# Designing a nanobody against LolD

The target is the lipoprotein-releasing system ATP-binding protein LolD from Leptospiraceae.

Target sequence: MIRIRNLEKNYRIGSTFVNALKNVSLEVSESQFVTLMGPSGSGKSSLLNILASIDKPDQGSVEVFGFNLNTLTQKELNHYRRSTVGIIFQFFNLLPYLSALENVSLPLYLAGVPTNLAHKRAALCLEMVGLKERILHKPTELSGGEQQRVAIARSIVHNPKLLLADEPTGNLDSDTSHKIMELLLHLRKENGFTLWIVTHNPAIGSLGDLQIHMKDGKMLDES

Starting nanobody, numbered sequentially along the chain: QVQLQESGGGLVQAGGSLRLSCAASRSISSIVIMNWYRQPPGMQRELVATIIGRDVTHYADSVKGRFTISRDRARNTVYLQMNSLKPEDTGVYYCNAEEIDLYRGRTNSYWGQGTQVTVSS

The predicted pose of the binder on its target:
């Protein structure tokens, strides 16, 4: 359960003051597929950043699977990220000198998981994304679609309850984009996580169980 | 902001050993990857060794079995033990720290000033 109540968020960018989120309220059930759409500047990235605990609310409350994001200490924040949230980006952000296996293992290395266990879990996740035969390859040896599959495996390796994706197919051609979306939906079905995709693509937006449209920092009523 | 200070470079005969040190200016809970690079004379900088987290290590093929990367977390220091040195190992050795933010999708990279290693025959 994700509960957002009267959420406000503002930024100061140089001399400019931006009201990024204006009184946003929303509830999302477990295992839902959420799509969040809107034009540039609508607040969709700000909302995702708050769910990822990159930013904090200025007003209101945000609760994600029992974590109150308004009040987390740094230790609680680390626990929230390690236990609850995974993130997929438009750009893959793979380390070029690490293999696919090692890139996927990275969240577990950071969490102090012994190497043999981290590699075992990472290999399983790479198999789940269809890369069983390429786990020792480095990013330069992988196509863009394969690199995104590695990034997806990395995002789920720690078994999150919420998977956040910011334009996850934005760097891919249309055929590869379809395959990546099919993979994400399959993984959600198999693993039971809530999938939250931010996108400007209407074809992707229309796939959501809950389709949210934003403009000027507000959620639009007629969804 | 992290500052890195290399030490331990110098002149050594082929077959000899050196131990490089890289001290970080503070404890680095957010920096998970430490690297050693080298730049041979007239060549591009190349990765030599990597340590991730506590003890996950990688080495360039040219140094495997001869070089060992390690870290002392209490002293915020990373070491490169270089054994069986060859003239080809000559170059400026740089310490590098990668501050990885998986949640913002970015990496901040910090570099030391470098330390010269010269291997004579």
């Amino acid at each position: 359960m994700i509960r957002i109540r009267n959420l406000e968020k503002n930024y100061r960018i140089g001399s400019t003051f931006v009201n990024a989120l204006k009184n946003v309220s929303l509830e999302v059930s477990e295992s839902q597929f959420v799509t969040l759409m809107g034009p540039s500047g609508s607040g969709k990235s700000s909302l995702l950043n708050i769910l990822a605990s990159i930013d904090k609310p200025d007003q209101g409350s945000v609760e994600v699977f029992g974590f109150n994001l308004n009040t987390l200490t740094q230790k609680e924040l680390n626990h929230y990220r390690r236990s609850t949230v995974g993130i997929i980006f438009q750009f893959f952000n793979l380390l070029p000198y690490l293999s696919a296996l090692e890139n996927v293992s990275l969240p577990l290395y950071l969490a102090g998981v012994p190497t043999n266990l981290a590699h075992k879990r990472a290999a399983l996740c790479l198999e789940m994304v269809g890369l069983k035969e390429r786990i020792l390859h480095k990013p330069t040896e992988l196509s863009g679609g394969e690199q995104q599959r590695v990034a997806i495996a990395r995002s789920i390796v720690h078994n999150p309850k919420l998977l956040l994706a910011d334009e996850p197919t934005g760097n891919l051609d249309s055929d590869t984009s379809h395959k990546i979306m099919e993979l994400l939906l399959h993984l959600r079905k198999e693993n039971g996580f809530t999938l939250w995709i931010v996108t400007h693509n209407p074809a992707i937006g229309s796939l959501g169980d809950l389709q949210i449209h934003m403009k000027d920092g507000k959620m639009l009523d007629e969804s | 902001q992290v500052q890195l200070q290399e030490s331990g470079g110098g002149l050594v005969q082929a077959g000899g050993s050196l131990r490089l040190s890289c001290a970080a200016s503070r404890s680095i809970s957010s920096i998970v990857i430490m690297n050693w690079y080298r730049q041979p004379p007239g060549m591009q900088r190349e990765l030599v060794a990597t340590i991730i987290g506590r003890d996950v290590t990688h080495y360039a093929d040219s140094v495997k079995g001869r070089f060992t990367i390690s870290r002392d977390r209490a002293r915020n220091t990373v070491y490169l033990q270089m054994n069986s040195l060859k003239p080809e190992d000559t170059g400026v050795y740089y310490c590098n720290a990668e501050e990885i933010d998986l949640y913002r999708g970015r990496t901040n990279s910090y570099w030391g000033q470098g330390t010269q290693v010269t291997v004579s025959s």

All structures here are computed models, and every outcome is a prediction drawn from them, not a measurement.

## Contacts across the three CDR loops

What does valine in place of Leu102 do in the binder's CDR3? It is inferior by the score to the starting design, which remains the baseline. Leucine rests against the target's helical residues Pro107, Leu110 and Arg154, whereas valine only grazes target Phe89. The shorter side chain probably cannot reach the helices.

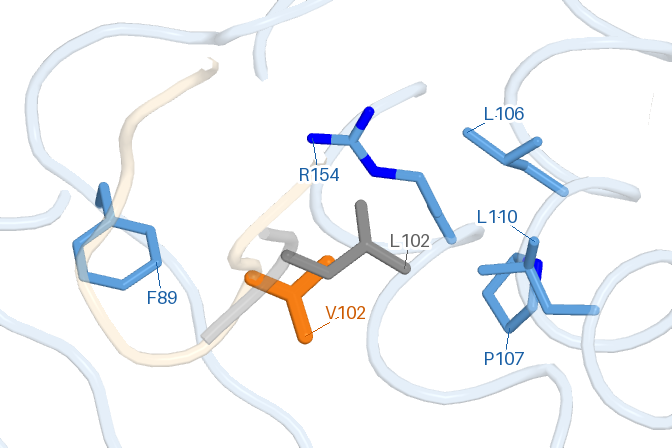
Valine (orange) in place of binder Leu102 (gray), with target residues including Phe89, Pro107, Leu110 and Arg154 in blue. Here and below, any dashes link polar atoms that lie close in one sampled model; the description keeps to bonds found in a majority of the models.

How does aspartate in place of Asn35 fare in CDR1? The mutation is expected to reduce affinity. Asparagine brushes target Tyr97, while aspartate has no lasting contact, although binder Glu98 gains a hydrogen bond to that tyrosine. These small shifts do not explain the result.

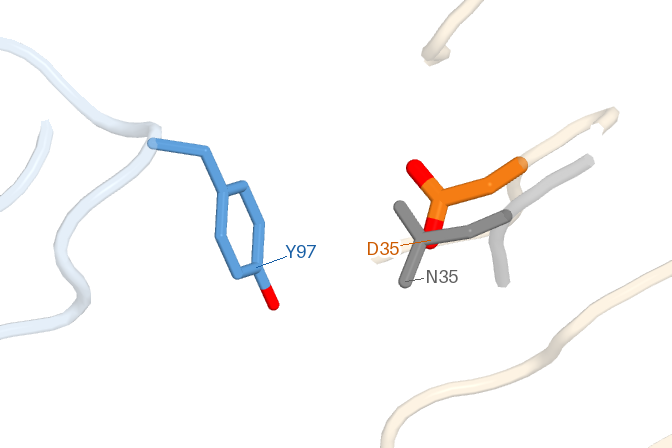
Aspartate in place of binder Asn35, with target Tyr97.

What follows from aspartate in place of Ile52 in CDR2? It is predicted to destabilize the complex severely. Isoleucine lies against target Leu98 and Tyr109, but the variant cannot be placed reliably on the target, so its contacts are unknown. A charge likely suits this nonpolar patch poorly, because burying it means stripping away its water.

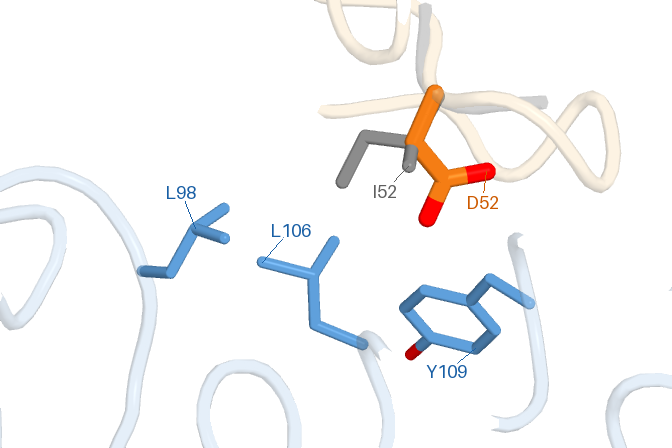
Aspartate in place of binder Ile52, laid onto the earlier design's pose, with target Leu98, Leu106 and Tyr109.

## The target loop from Phe91 to Leu98

What happens with asparagine in place of Gly105 in CDR3? This variant is superior by the score and becomes the baseline. Glycine offers only a backbone hydrogen bond to target Asn93. Asparagine keeps that bond, nestles against target Phe89 and Asn93, and adds hydrogen bonds to Asn93 and the backbone of target Phe91. Its amide, both donor and acceptor, seems well matched to the loop's polar groups.

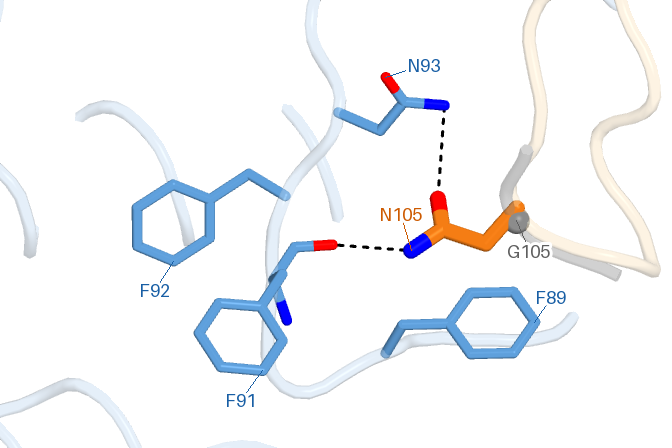
Asparagine in place of binder Gly105, with target Phe89, Phe91, Phe92 and Asn93.

And phenylalanine in place of the new Asn105? Affinity is expected to fall, so asparagine stays. The ring leans on target Asn93 and Leu95, but the position's hydrogen bonds and its contact with target Phe89 disappear. Nonpolar bulk apparently does not make up for them.

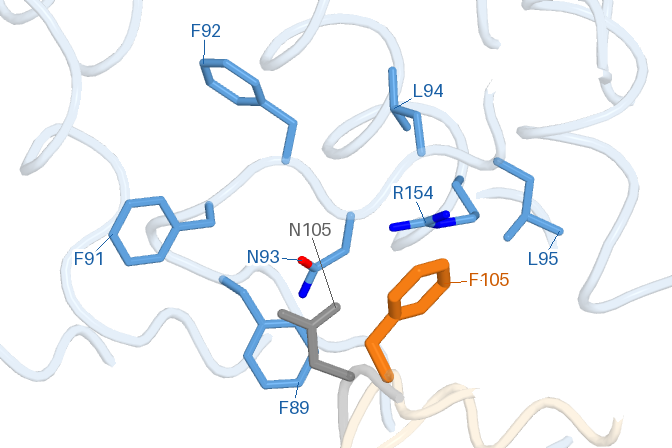
Phenylalanine in place of binder Asn105, with target Phe89, Phe91, Asn93 and Leu95.

How does the design respond to tryptophan in place of Ile33 in CDR1? By the score, it is far inferior to the baseline. Isoleucine touches target Tyr97, and tryptophan touches both Tyr97 and Leu95, so the contacts alone do not account for the drop. The large indole may be hard to accommodate.

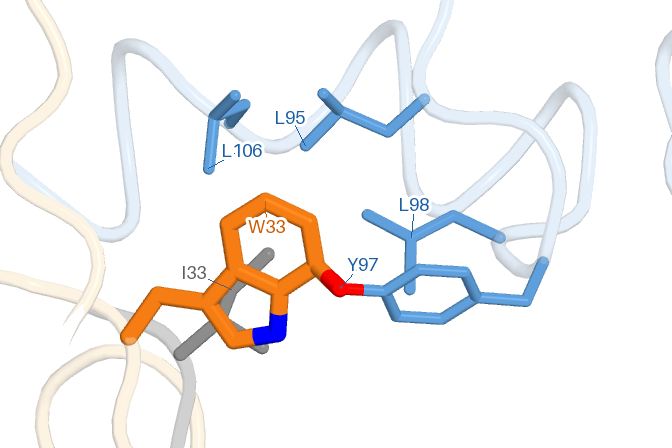
Tryptophan in place of binder Ile33, with target Leu95, Tyr97, Leu98 and Leu106.

## CDR2 and CDR3 along the target's helices and loops

What comes of leucine in place of His58 in CDR2? It is predicted to stabilize the complex and is carried forward. Leucine stays against target Glu102 without histidine's hydrogen bond. Elsewhere, binder Glu98 gains packing and a hydrogen bond with target Tyr97, while some contacts with target Tyr109 and Thr115 lapse. This mixed exchange offers no clear cause for the gain.

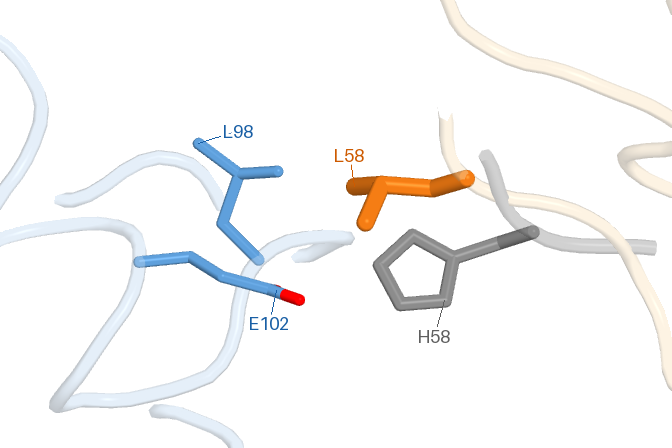
Leucine in place of binder His58, with target Leu98 and Glu102.

What is the effect of glutamate in place of Asn105 in CDR3? Reduced affinity is expected relative to the new baseline. Glutamate still meets target Phe89, but loses the hydrogen bonds to target Phe91 and Asn93 and brings a negative charge near target Asp166. Repulsion and the lack of a hydrogen-bond donor may both contribute.

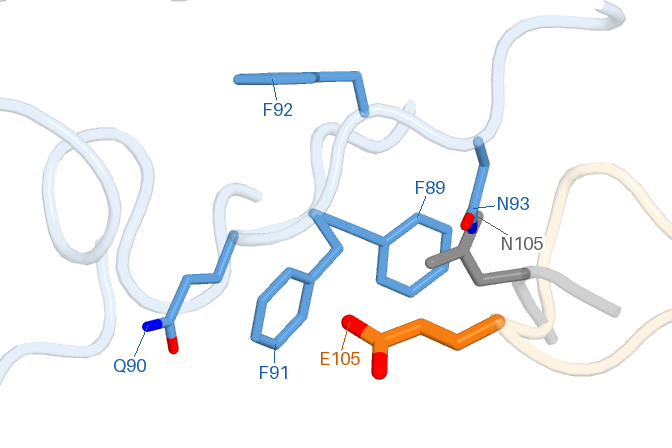
Glutamate in place of binder Asn105, with target Phe89, Gln90, Phe91, Phe92 and Asn93.

How does phenylalanine in place of Val56 perform in CDR2? It is expected to enhance affinity and joins the baseline. Valine contacts target Tyr109 alone, whereas phenylalanine also reaches target Glu102 and His119, and its backbone hydrogen-bonds to target Thr115. The broad ring plausibly covers more of this helical surface. Nearby, binder Ile52 picks up target Leu106 and binder Arg54 settles against target Gly112 and Pro114, though binder Ile33 and Leu58 lose contacts.

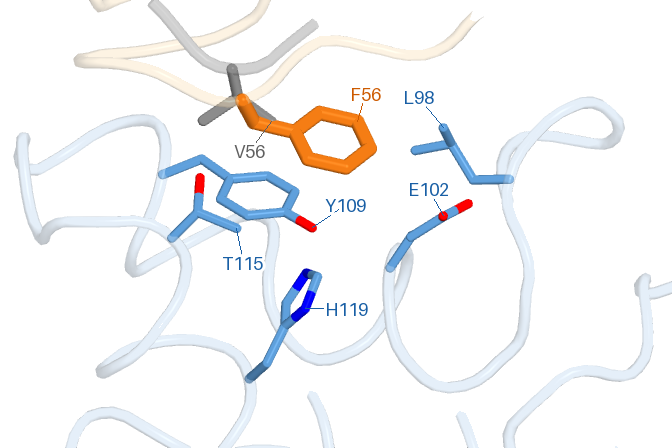
Phenylalanine in place of binder Val56, with target Glu102, Tyr109, Thr115 and His119.

What about leucine in place of that Phe56? This round's variant is inferior by the score, and phenylalanine is retained. Leucine sits against target Thr115 and gives up the ring's contacts with Glu102, Tyr109 and His119. With valine also behind phenylalanine, the position seems to reward an aromatic ring's size and shape beyond simple hydrophobicity.

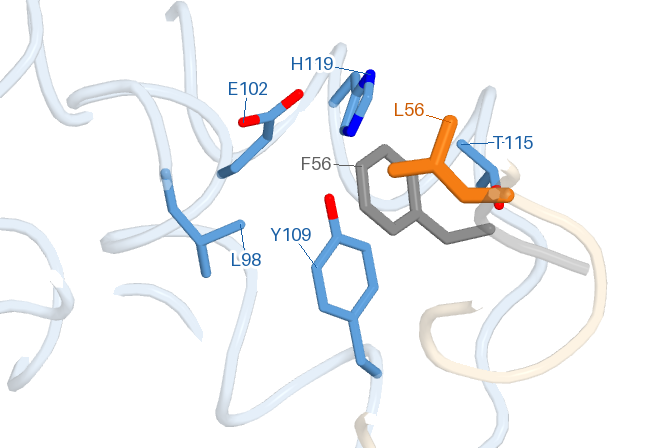
Leucine in place of binder Phe56, with target Glu102, Tyr109, Thr115 and His119.

What does methionine in place of Arg104 bring to CDR3? The prediction is a destabilized complex. Arginine lies against target Ile54 and hydrogen-bonds to its backbone. Methionine instead occupies the target patch of Leu106, Pro107, Leu110 and Arg154, while binder Leu102 shifts from target Pro107 to Arg81 and binder Ile100 leaves target Leu95. The new nonpolar side chain may compete with its neighbor and pull the loop into a less favorable arrangement.

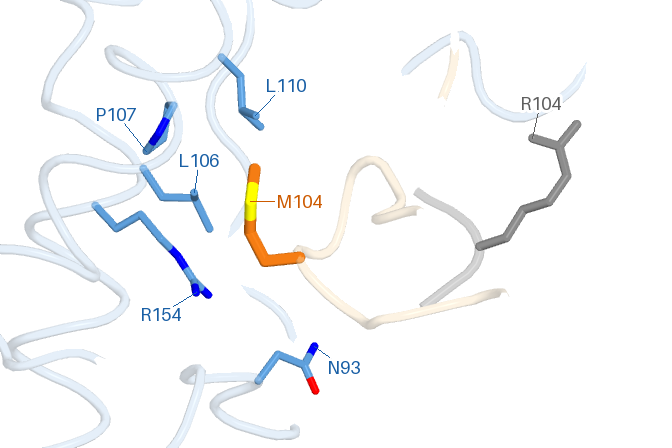
Methionine in place of binder Arg104, with the old binder laid onto the new pose beside target Leu106, Pro107, Leu110 and Arg154.

Where does threonine in place of Ile52 in CDR2 lead? It is expected to reduce affinity sharply. Threonine trades packing against target Leu98, Leu106 and Tyr109 for a hydrogen bond to target Glu102, and binder Phe56 also loses Tyr109. Together with the aspartate round at this position, this suggests that the patch needs a nonpolar partner.

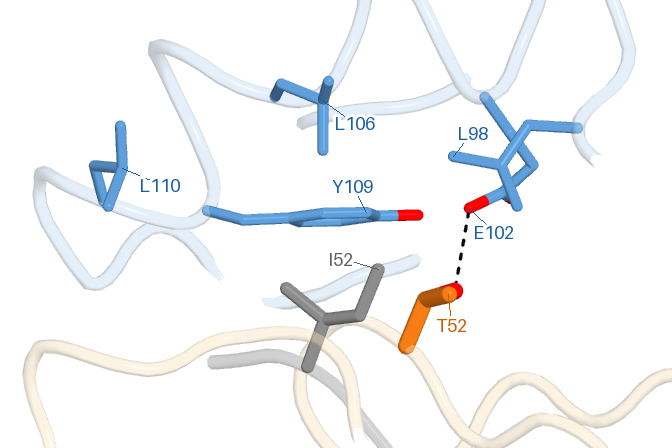
Threonine in place of binder Ile52, with target Leu98, Glu102, Leu106 and Tyr109.

## The CDR1 edge and the CDR3 contact near target Phe89

How does phenylalanine in place of Ile31 in CDR1 compare? It is about level by the score, and the baseline stands. Isoleucine only skims target Leu110, and phenylalanine finds no consistent partner, so this side chain probably contributes little to the interface.

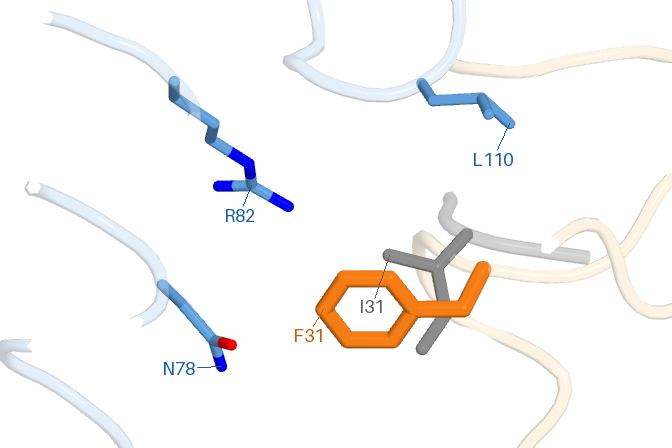
Phenylalanine in place of binder Ile31, with target Asn78, Arg82 and Leu110.

What results from proline in place of Asn105 in CDR3? The mutation is predicted to destabilize the complex and is set aside. Proline keeps the contact with target Phe89 but loses the hydrogen bonds to target Phe91 and Asn93. A new salt bridge between binder Asp101 and target Arg81 apparently does not compensate. As with phenylalanine and glutamate here, the missing amide is a likely cause.

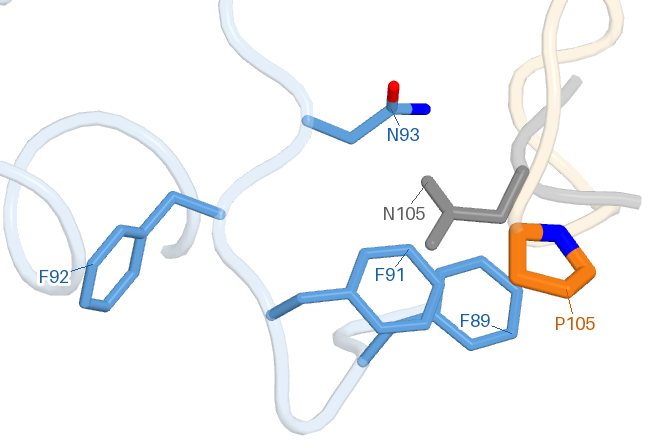
Proline in place of binder Asn105, with target Phe89, Phe91, Phe92 and Asn93.

## The whole interface

The best design carries phenylalanine in place of Val56, leucine in place of His58 and asparagine in place of Gly105. It is far superior to the start by the score, and its interface is modeled with confidence.

Final sequence: QVQLQESGGGLVQAGGSLRLSCAASRSISSIVIMNWYRQPPGMQRELVATIIGRDFTLYADSVKGRFTISRDRARNTVYLQMNSLKPEDTGVYYCNAEEIDLYRNRTNSYWGQGTQVTVSS

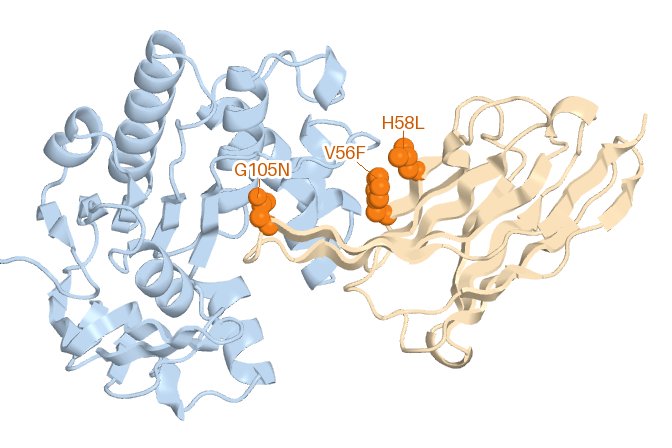
The final complex, with the target pale blue, the binder pale orange and the side chains that differ from the start as orange spheres.

In the binder's CDR2, the predictions favor nonpolar side chains: isoleucine at 52 against target Leu98, Leu106 and Tyr109, an aromatic ring at 56 spanning target Glu102, Tyr109 and His119, and leucine over histidine at 58, for unclear reasons.

In CDR3, they favor leucine's reach at 102 toward target Pro107 and Arg154, arginine at 104 beside target Ile54, and a small amide at 105 that hydrogen-bonds to target Phe91 and Asn93. Binder Glu98, Ile100 and Tyr103 also contact the target, but no round tests them.

The predictions weigh most heavily against a polar or charged residue at binder position 52 and tryptophan at 33. They also disfavor aspartate at 35, smaller aliphatic side chains at 56 or 102, methionine at 104, and replacements for Asn105 that give up its hydrogen bonds.